# Nanobody edits against a Planctomycetota CBS domain-containing protein

Target, a CBS domain-containing protein from Planctomycetota (possibly one domain of it): MCVGDIMNSPVHTVDMDDWLSTVKTIFDRARCHHVVVLDRSRVFGVVSDRDILRVVSPFVGNPLMERPQDVGTTRRRVHQIMSRKPTTITPDQPVAVAAARMLGERVSSLPVVDDDDALVGIVTTRDILTWAVNNNPAPPAG

Starting nanobody, numbered sequentially along the chain: QVQLVETGGGLVQPGGSLRLSCTASGFDDGIYNMTWYRQAPGKQRELVAVISYYGGRTNYTDSVRGRFTISRDNTKNMVYLQMNSLKPEDTAVYYCNVVGSNSWGQGTQVTVSS

The predicted pose of the binder on its target:
Amino acid sequence: MCVGDIMNSPVHTVDMDDWLSTVKTIFDRARCHHVVVLDRSRVFGVVSDRDILRVVSPFVGNPLMERPQDVGTTRRRVHQIMSRKPTTITPDQPVAVAAARMLGERVSSLPVVDDDDALVGIVTTRDILTWAVNNNPAPPAG
Amino acid sequence: QVQLVETGGGLVQPGGSLRLSCTASGFDDGIYNMTWYRQAPGKQRELVAVISYYGGRTNYTDSVRGRFTISRDNTKNMVYLQMNSLKPEDTAVYYCNVVGSNSWGQGTQVTVSS
Repeated sequence: MCVGDIMNSPVHTVDMDDWLSTVKTIFDRARCHHVVVLDRSRVFGVVSDRDILRVVSPFVGNPLMERPQDVGTTRRRVHQIMSRKPTTITPDQPVAVAAARMLGERVSSLPVVDDDDALVGIVTTRDILTWAVNNNPAPPAG
Repeated sequence: QVQLVETGGGLVQPGGSLRLSCTASGFDDGIYNMTWYRQAPGKQRELVAVISYYGGRTNYTDSVRGRFTISRDNTKNMVYLQMNSLKPEDTAVYYCNVVGSNSWGQGTQVTVSS
């Protein structure tokens, strides 16, 4: 069982110079918890929804509560807040290697890159747990 | 699963033009950056152009800059590649792709010869 068998694809991305407002919009509209940051199609960083919660006002996008200073919290570039130099993995590596790497690096996701370093997916701790459950056969009836 | 269908290839003489189209489907929200790649026989696949979902930013490999233009219609999940001033070295199968995806279509053949 390899990373490519369990990874999520496609994965949401932004460029290093995108505004945090773009990332916020992605998290508001998509069912994802991580966005991969690219520079010229190469993986350069990761931004999580937790990163956004620490930096962006919770009132952004709220028609009753939003003020100009709240909107101002989105006027930073992605590269100013992203986790840089993320550890990556390839689709042909074993799932157990991904799990060990997540534990060793203390990260909850790994961008998945092909042999040409092009981003092809993302594997998360939730994917690892799903894989672990699937490797334990259903309990006996009863 | 992401599905990609490339069209618009063909045979053209040097200096000619073609417009490639790509329809992308099979993803939940469509909020993805898009690329064109090409692959000539016996060579590695190479990146040609990229376009962002937000802001419409584009970038090109040096060999096509100024001659090719990538564009998109987000309401239809379509991506285009306008290819002008075509040269024999542009001969290849052209593929579109969703950035961050492991899915490929069949591609569309572009042949530039006299």

All structures and binding effects described here were computed, and none was measured.

## Step 1: p.Gly100Ile

The CDR3 edit p.Gly100Ile was predicted to destabilize the complex severely relative to the starting design. The backbone of Gly100 had hydrogen-bonded to target Ser9, Val11 and Leu119, whereas the variant could not be placed reliably. Such close backbone pairing probably left little room for a side chain.

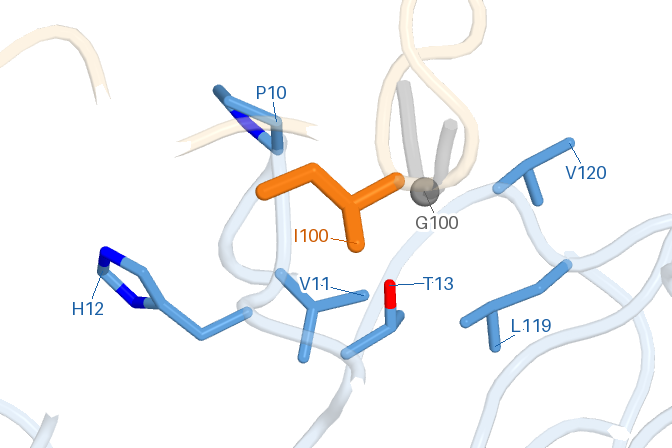
The edit p.Gly100Ile laid onto the earlier pose near target Pro10, Val11 and Leu119, with the old side chain gray, the new one orange and target residues blue. In every panel, a dashed line is a polar contact in that particular model; only those that persist from model to model count as bonds in the text.

## Step 2: p.Tyr32Arg and p.Ser101Pro

Together, p.Tyr32Arg (CDR1) and p.Ser101Pro (CDR3) were expected to hurt greatly. Tyr32 had lain against target Pro10, Val11 and His12, hydrogen-bonding to the histidine, and Ser101 had touched Pro10. No dependable pose emerged. Either losing the aromatic ring or constraining the backbone with proline could have been responsible.

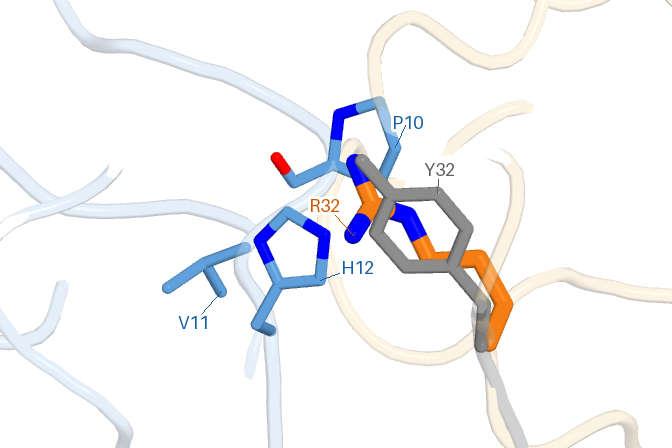
The edit p.Tyr32Arg laid onto the earlier pose beside target Pro10, Val11 and His12.

## Step 3: p.Tyr54Phe

In CDR2, p.Tyr54Phe was predicted to stabilize the complex. Tyr54 had rested on Thr22 and Thr25 of a target helix; Phe54 kept those contacts and reached Ile26. Neighboring binder Tyr53 also gained a hydrogen bond to target Arg29. Without its hydroxyl, the ring may have better suited this patch of methyl-bearing side chains. The variant became the running best.

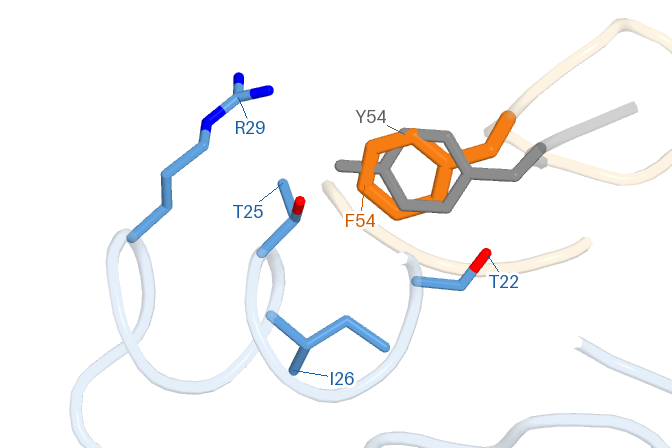
The edit p.Tyr54Phe with target Thr22, Thr25, Ile26 and Arg29.

## Step 4: p.Ile31Leu and p.Asn102Ile

The pair p.Ile31Leu (CDR1) and p.Asn102Ile (CDR3) was expected to help. Leu31 leaned on target Arg29, as isoleucine had. In the running best, Asn102 had packed only against target Val120. Ile102 added Met7 and Pro91, and its backbone hydrogen-bonded to Ser9 and to the backbone of Val120. A hydrophobic side chain plausibly suited these nonpolar neighbors, although neither edit was tested alone. Both were carried forward with Phe54.

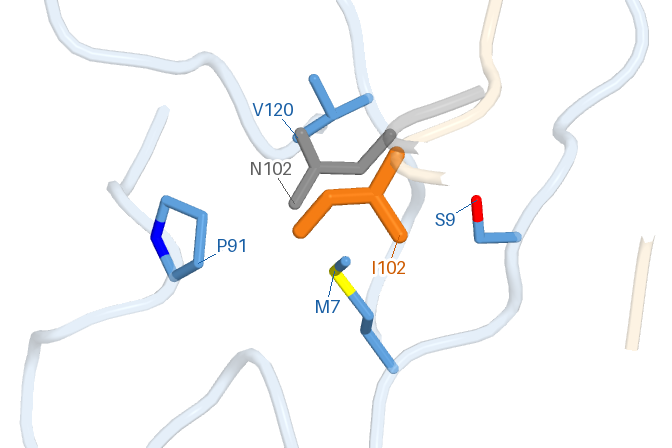
The edit p.Asn102Ile with target Met7, Ser9, Pro91 and Val120.

## Step 5: p.Ser101Met

With p.Ser101Met, the complex was predicted to be strongly destabilized relative to the running best. Methionine touched target Pro10 just as serine had, while binder Asp29 in CDR1 stopped packing against target His12. The longer side chain found no new partner, but the contacts did not fully explain so large an effect.

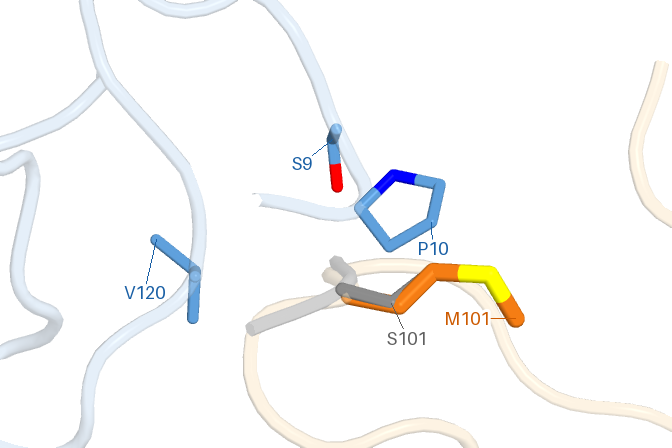
The edit p.Ser101Met with target Ser9, Pro10 and Val120.

## Step 6: p.Ser101Thr

At the same position, p.Ser101Thr was expected to hurt badly. Threonine retained target Pro10 and added a hydrogen bond to Ser9, and binder Val99 gained contact with target Thr13. Binder Asp29 again lost its packing on His12. Even an extra methyl group may have shifted the binder's seating, and the added contacts evidently did not compensate.

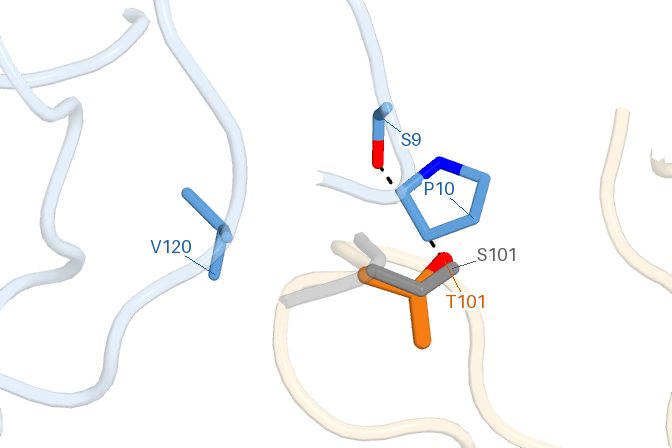
The edit p.Ser101Thr beside target Ser9, Pro10 and Val120.

## Step 7: p.Gly100Asn

A large destabilization of the complex was predicted for p.Gly100Asn. In the running best, Gly100 paired with the backbone of target Val11; with asparagine, the binder's position became uncertain. A polar side chain thus failed as a hydrophobic one had, suggesting a need for glycine's small size or backbone freedom.

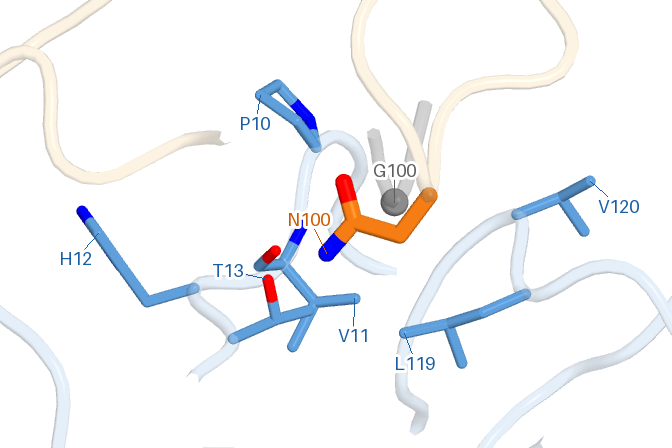
The edit p.Gly100Asn laid onto the earlier pose near target Val11, Thr13 and Leu119.

## Step 8: p.Tyr32Gln and p.Arg57Lys

Combining p.Tyr32Gln with p.Arg57Lys (CDR2) was expected to hurt substantially. Gln32 preserved the hydrogen bond to target His12 and the contact with Pro10, but not tyrosine's packing on Val11 and His12. Arg57 had formed salt bridges with target Asp15 and Asp18, whereas Lys57 reached only Asp18. Binder Ile102 also lost its backbone pairing with Val120. Both the broad ring and the forked guanidinium group may have mattered, though their effects were not separated.

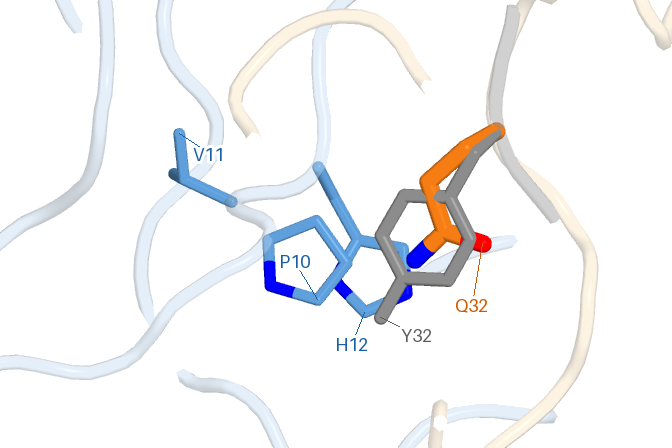
The edit p.Tyr32Gln with target Pro10, Val11 and His12.

## Step 9: p.Gly100Phe

The edit p.Gly100Phe was predicted to destabilize the complex heavily. In place of glycine's backbone hydrogen bond to target Val11, there was no trustworthy binding arrangement. An aromatic ring probably could not fit where the two main chains approached so closely.

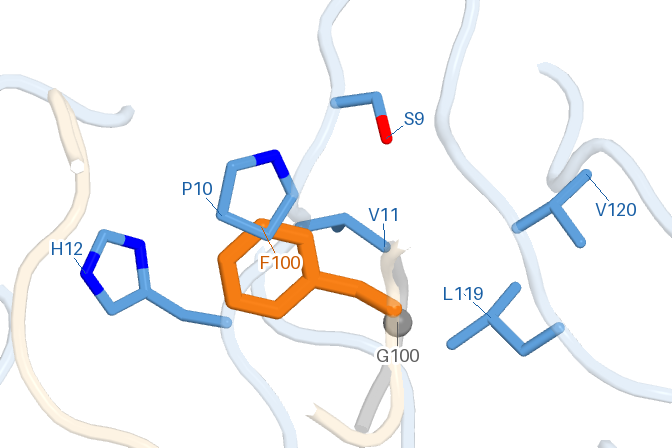
The edit p.Gly100Phe laid onto the earlier pose among target Pro10, Val11, Leu119 and Val120.

## Step 10: p.Leu31Phe and p.Ser101Gly

Introduced together, p.Leu31Phe and p.Ser101Gly were expected to hurt considerably. Phe31 stayed against target Arg29, but Gly101 only grazed the surface around Pro10, where serine had packed. Binder Val99 gained target Thr13, while Asp29 lost its packing on His12, Tyr53 its hydrogen bond to Arg29, and Ile102 its contact with Pro91. These scattered losses suggested a shifted interface, without showing which edit caused it.

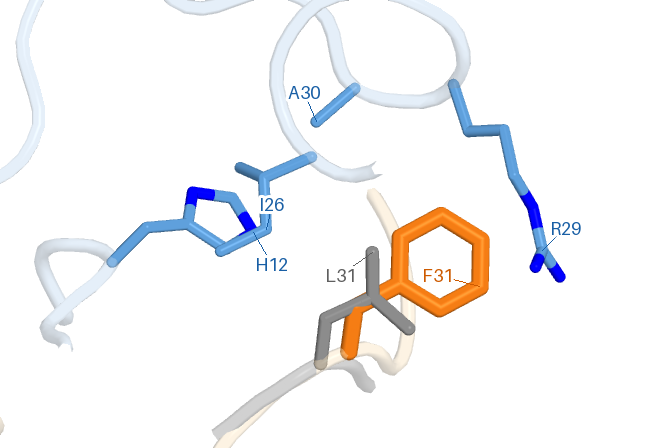
The edit p.Leu31Phe with target His12, Ile26, Arg29 and Ala30.

## Step 11: p.Leu31Phe

On its own, p.Leu31Phe was predicted to destabilize the complex markedly. The ring added target Ile26 to leucine's contact with Arg29. However, binder Asp29 lost both its hydrogen bond and its packing with target His12, and Tyr53 lost its bond to Arg29. The bulkier residue apparently displaced its neighbors. This edit sufficed for a large penalty, leaving the contribution of Gly101 in the previous step unresolved.

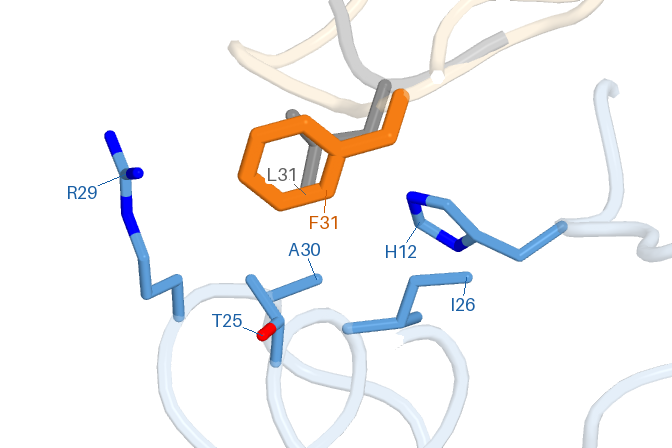
The edit p.Leu31Phe near target His12, Thr25, Ile26 and Arg29.

## Step 12: p.Tyr32Asp and p.Arg57Phe

The combination of p.Tyr32Asp and p.Arg57Phe was expected to hurt severely, and it yielded no reliable pose. Aspartate lacked the ring that had covered target Pro10, Val11 and His12, and phenylalanine lacked the charge that had paired with Asp15 and Asp18. Either loss might have accounted for the result.

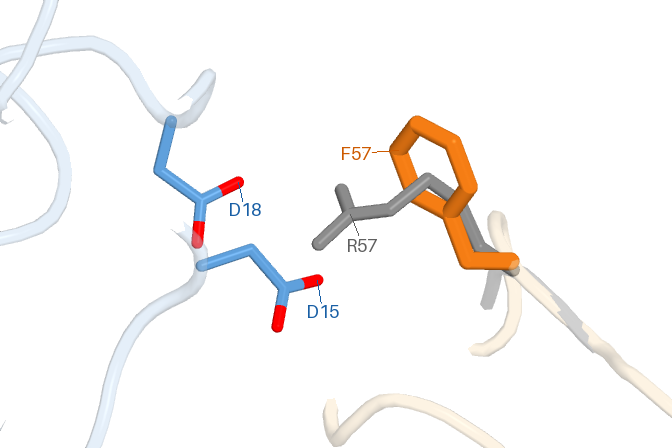
The edit p.Arg57Phe laid onto the earlier pose beside target Asp15 and Asp18.

## Step 13: p.Leu31Arg

For p.Leu31Arg, the prediction was a sharply destabilized complex. Leu31 had packed against target Arg29, but the variant's placement was uncertain. Arginine may have been too large, as phenylalanine seemed to be, and it would also have brought like charges together.

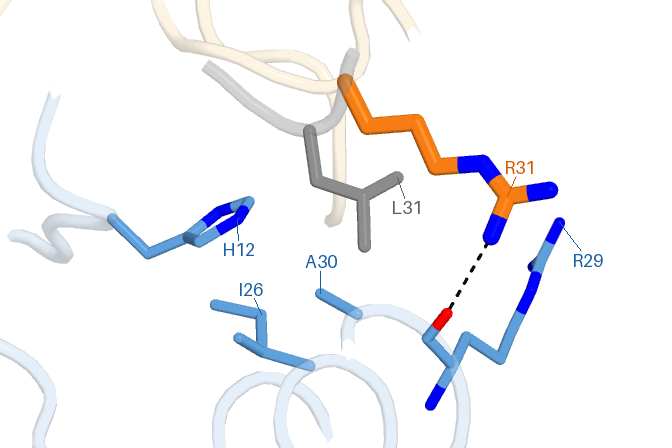
The edit p.Leu31Arg with target His12, Ile26, Arg29 and Ala30.

## Step 14: p.Ser101His and p.Ile102Leu

The adjacent edits p.Ser101His and p.Ile102Leu were expected to hurt greatly. His101 touched target Ser9 as well as Pro10. Leu102 kept Met7, Val120 and the backbone bond to Ser9, but lost Pro91 and the backbone pairing with Val120. Elsewhere, binder Phe27 gained Pro10 and Gly100 bonded to Ser9, while Asp29 lost its packing on His12. Since other replacements of Ser101 had fared poorly alone, leucine could not be singled out.

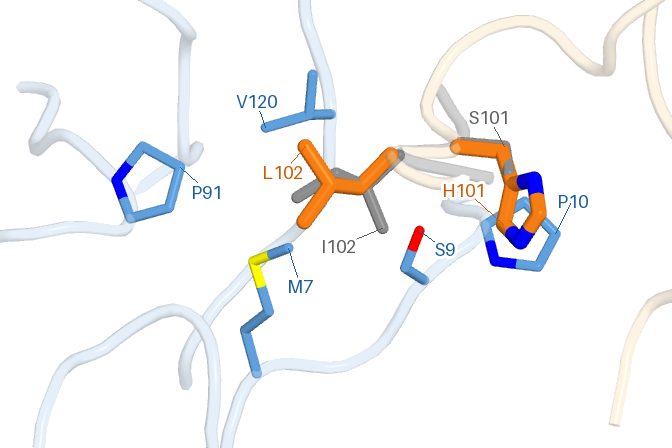
The edits p.Ser101His and p.Ile102Leu with target Met7, Ser9, Pro10, Pro91 and Val120.

## Step 15: p.Leu31Trp and p.Tyr32Met

Within CDR1, p.Leu31Trp and p.Tyr32Met were jointly predicted to destabilize the complex profoundly. Leu31 had met target Arg29 and Tyr32 had covered Pro10 through His12, but the variant gave no credible pose. Tryptophan may have crowded the helix, and methionine could supply neither tyrosine's ring nor its hydroxyl.

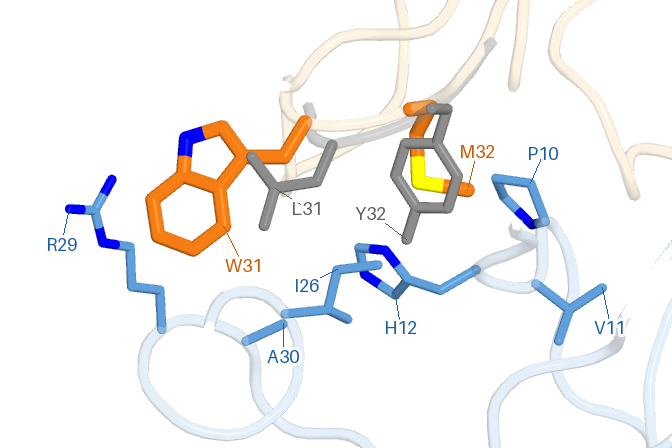
The edits p.Leu31Trp and p.Tyr32Met with target Pro10, Val11, His12 and Arg29.

## Step 16: p.Tyr53Trp

The CDR2 edit p.Tyr53Trp was expected to hurt, though less than the other rejected edits. Tyrosine's hydrogen bond to target Arg29 gave way to tryptophan packing on Thr22, Thr25 and Ile26. Binder Phe54 lost Thr25 and Ile26, and Asp29 lost its packing on His12. The indole seemingly competed for surface that Phe54 already covered.

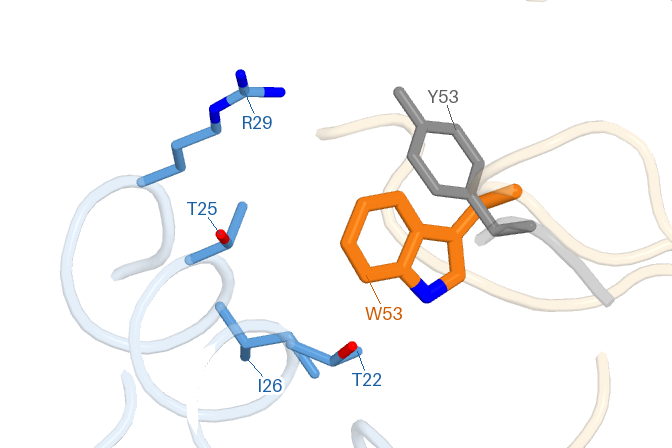
The edit p.Tyr53Trp with target Thr22, Thr25, Ile26 and Arg29.

## Step 17: p.Arg57Asn and p.Gly100Asp

Pairing p.Arg57Asn with p.Gly100Asp was predicted to destabilize the complex drastically. No convincing pose replaced the one in which Arg57 bridged target Asp15 and Asp18 and Gly100 bonded to Val11. Asparagine removed the complementary charge, but earlier steps suggested that replacing Gly100 could have been enough.

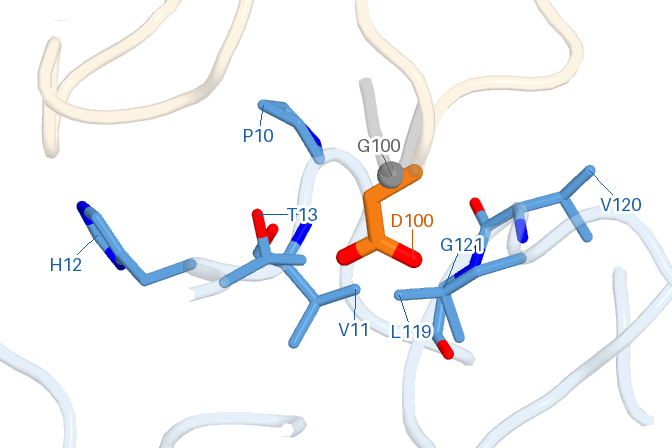
The edit p.Gly100Asp laid onto the earlier pose near target Val11, Leu119, Val120 and Gly121.

## Step 18: p.Asn33Lys and p.Val99Glu

The edits p.Asn33Lys (CDR1) and p.Val99Glu (CDR3) were together expected to hurt badly. Asn33 had only brushed target Thr13, and Val99 had lightly touched Pro10, Val11, Thr13 and Leu38, yet the variant could not be positioned with confidence. Such faint contacts explained little; longer, charged side chains may have been hard to accommodate beside this largely uncharged surface.

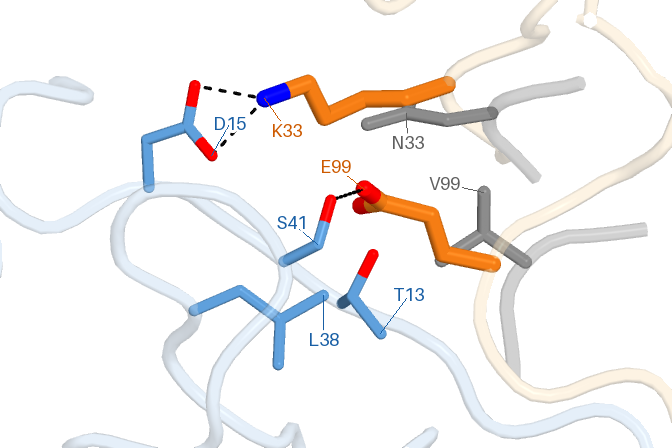
The edits p.Asn33Lys and p.Val99Glu with target Thr13, Asp15, Leu38 and Ser41.

## The final design and the target's preferences

The overall best design came from step 4 and carried p.Ile31Leu, p.Tyr54Phe and p.Asn102Ile. It was predicted to form a far more stable complex than the starting nanobody, with moderate confidence in the modelled interface.

Final nanobody: QVQLVETGGGLVQPGGSLRLSCTASGFDDGLYNMTWYRQAPGKQRELVAVISYFGGRTNYTDSVRGRFTISRDNTKNMVYLQMNSLKPEDTAVYYCNVVGSISWGQGTQVTVSS

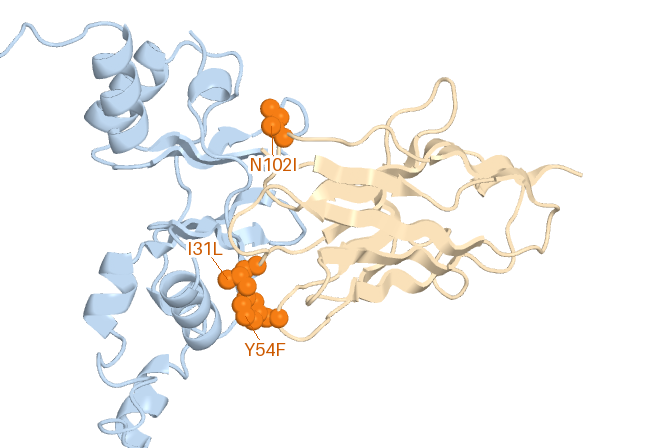
The whole final complex, with the target pale blue, the binder pale orange and the side chains that differ from the start as orange spheres.

Along the target's Ser9 to His12 loop, the predictions favored binder Gly100 for backbone pairing with Val11 and the small Ser101 beside Pro10, which binder Val2 and Val98 also touched. They favored retaining Tyr32 across this loop, although it was only ever replaced alongside another edit, and preserving the contact of binder Asp29 with His12. Ile102 appeared to suit the nonpolar patch of target Met7, Pro91 and Val120, though it arrived together with Leu31.

On the target helix, the predictions favored Phe54 over Thr22, Thr25 and Ile26, with Tyr53 hydrogen-bonding to Arg29 and a medium-sized aliphatic residue at binder position 31. Target Asp15 and Asp18 appeared best served by Arg57, again on evidence from paired edits.

The predictions argued against any side chain at binder position 100, enlarging Ser101, aromatic or positive residues at 31, tryptophan at 53, and introducing charges at 33 and 99 together. New contacts were generally unfavorable when they came at the expense of those made by neighboring residues.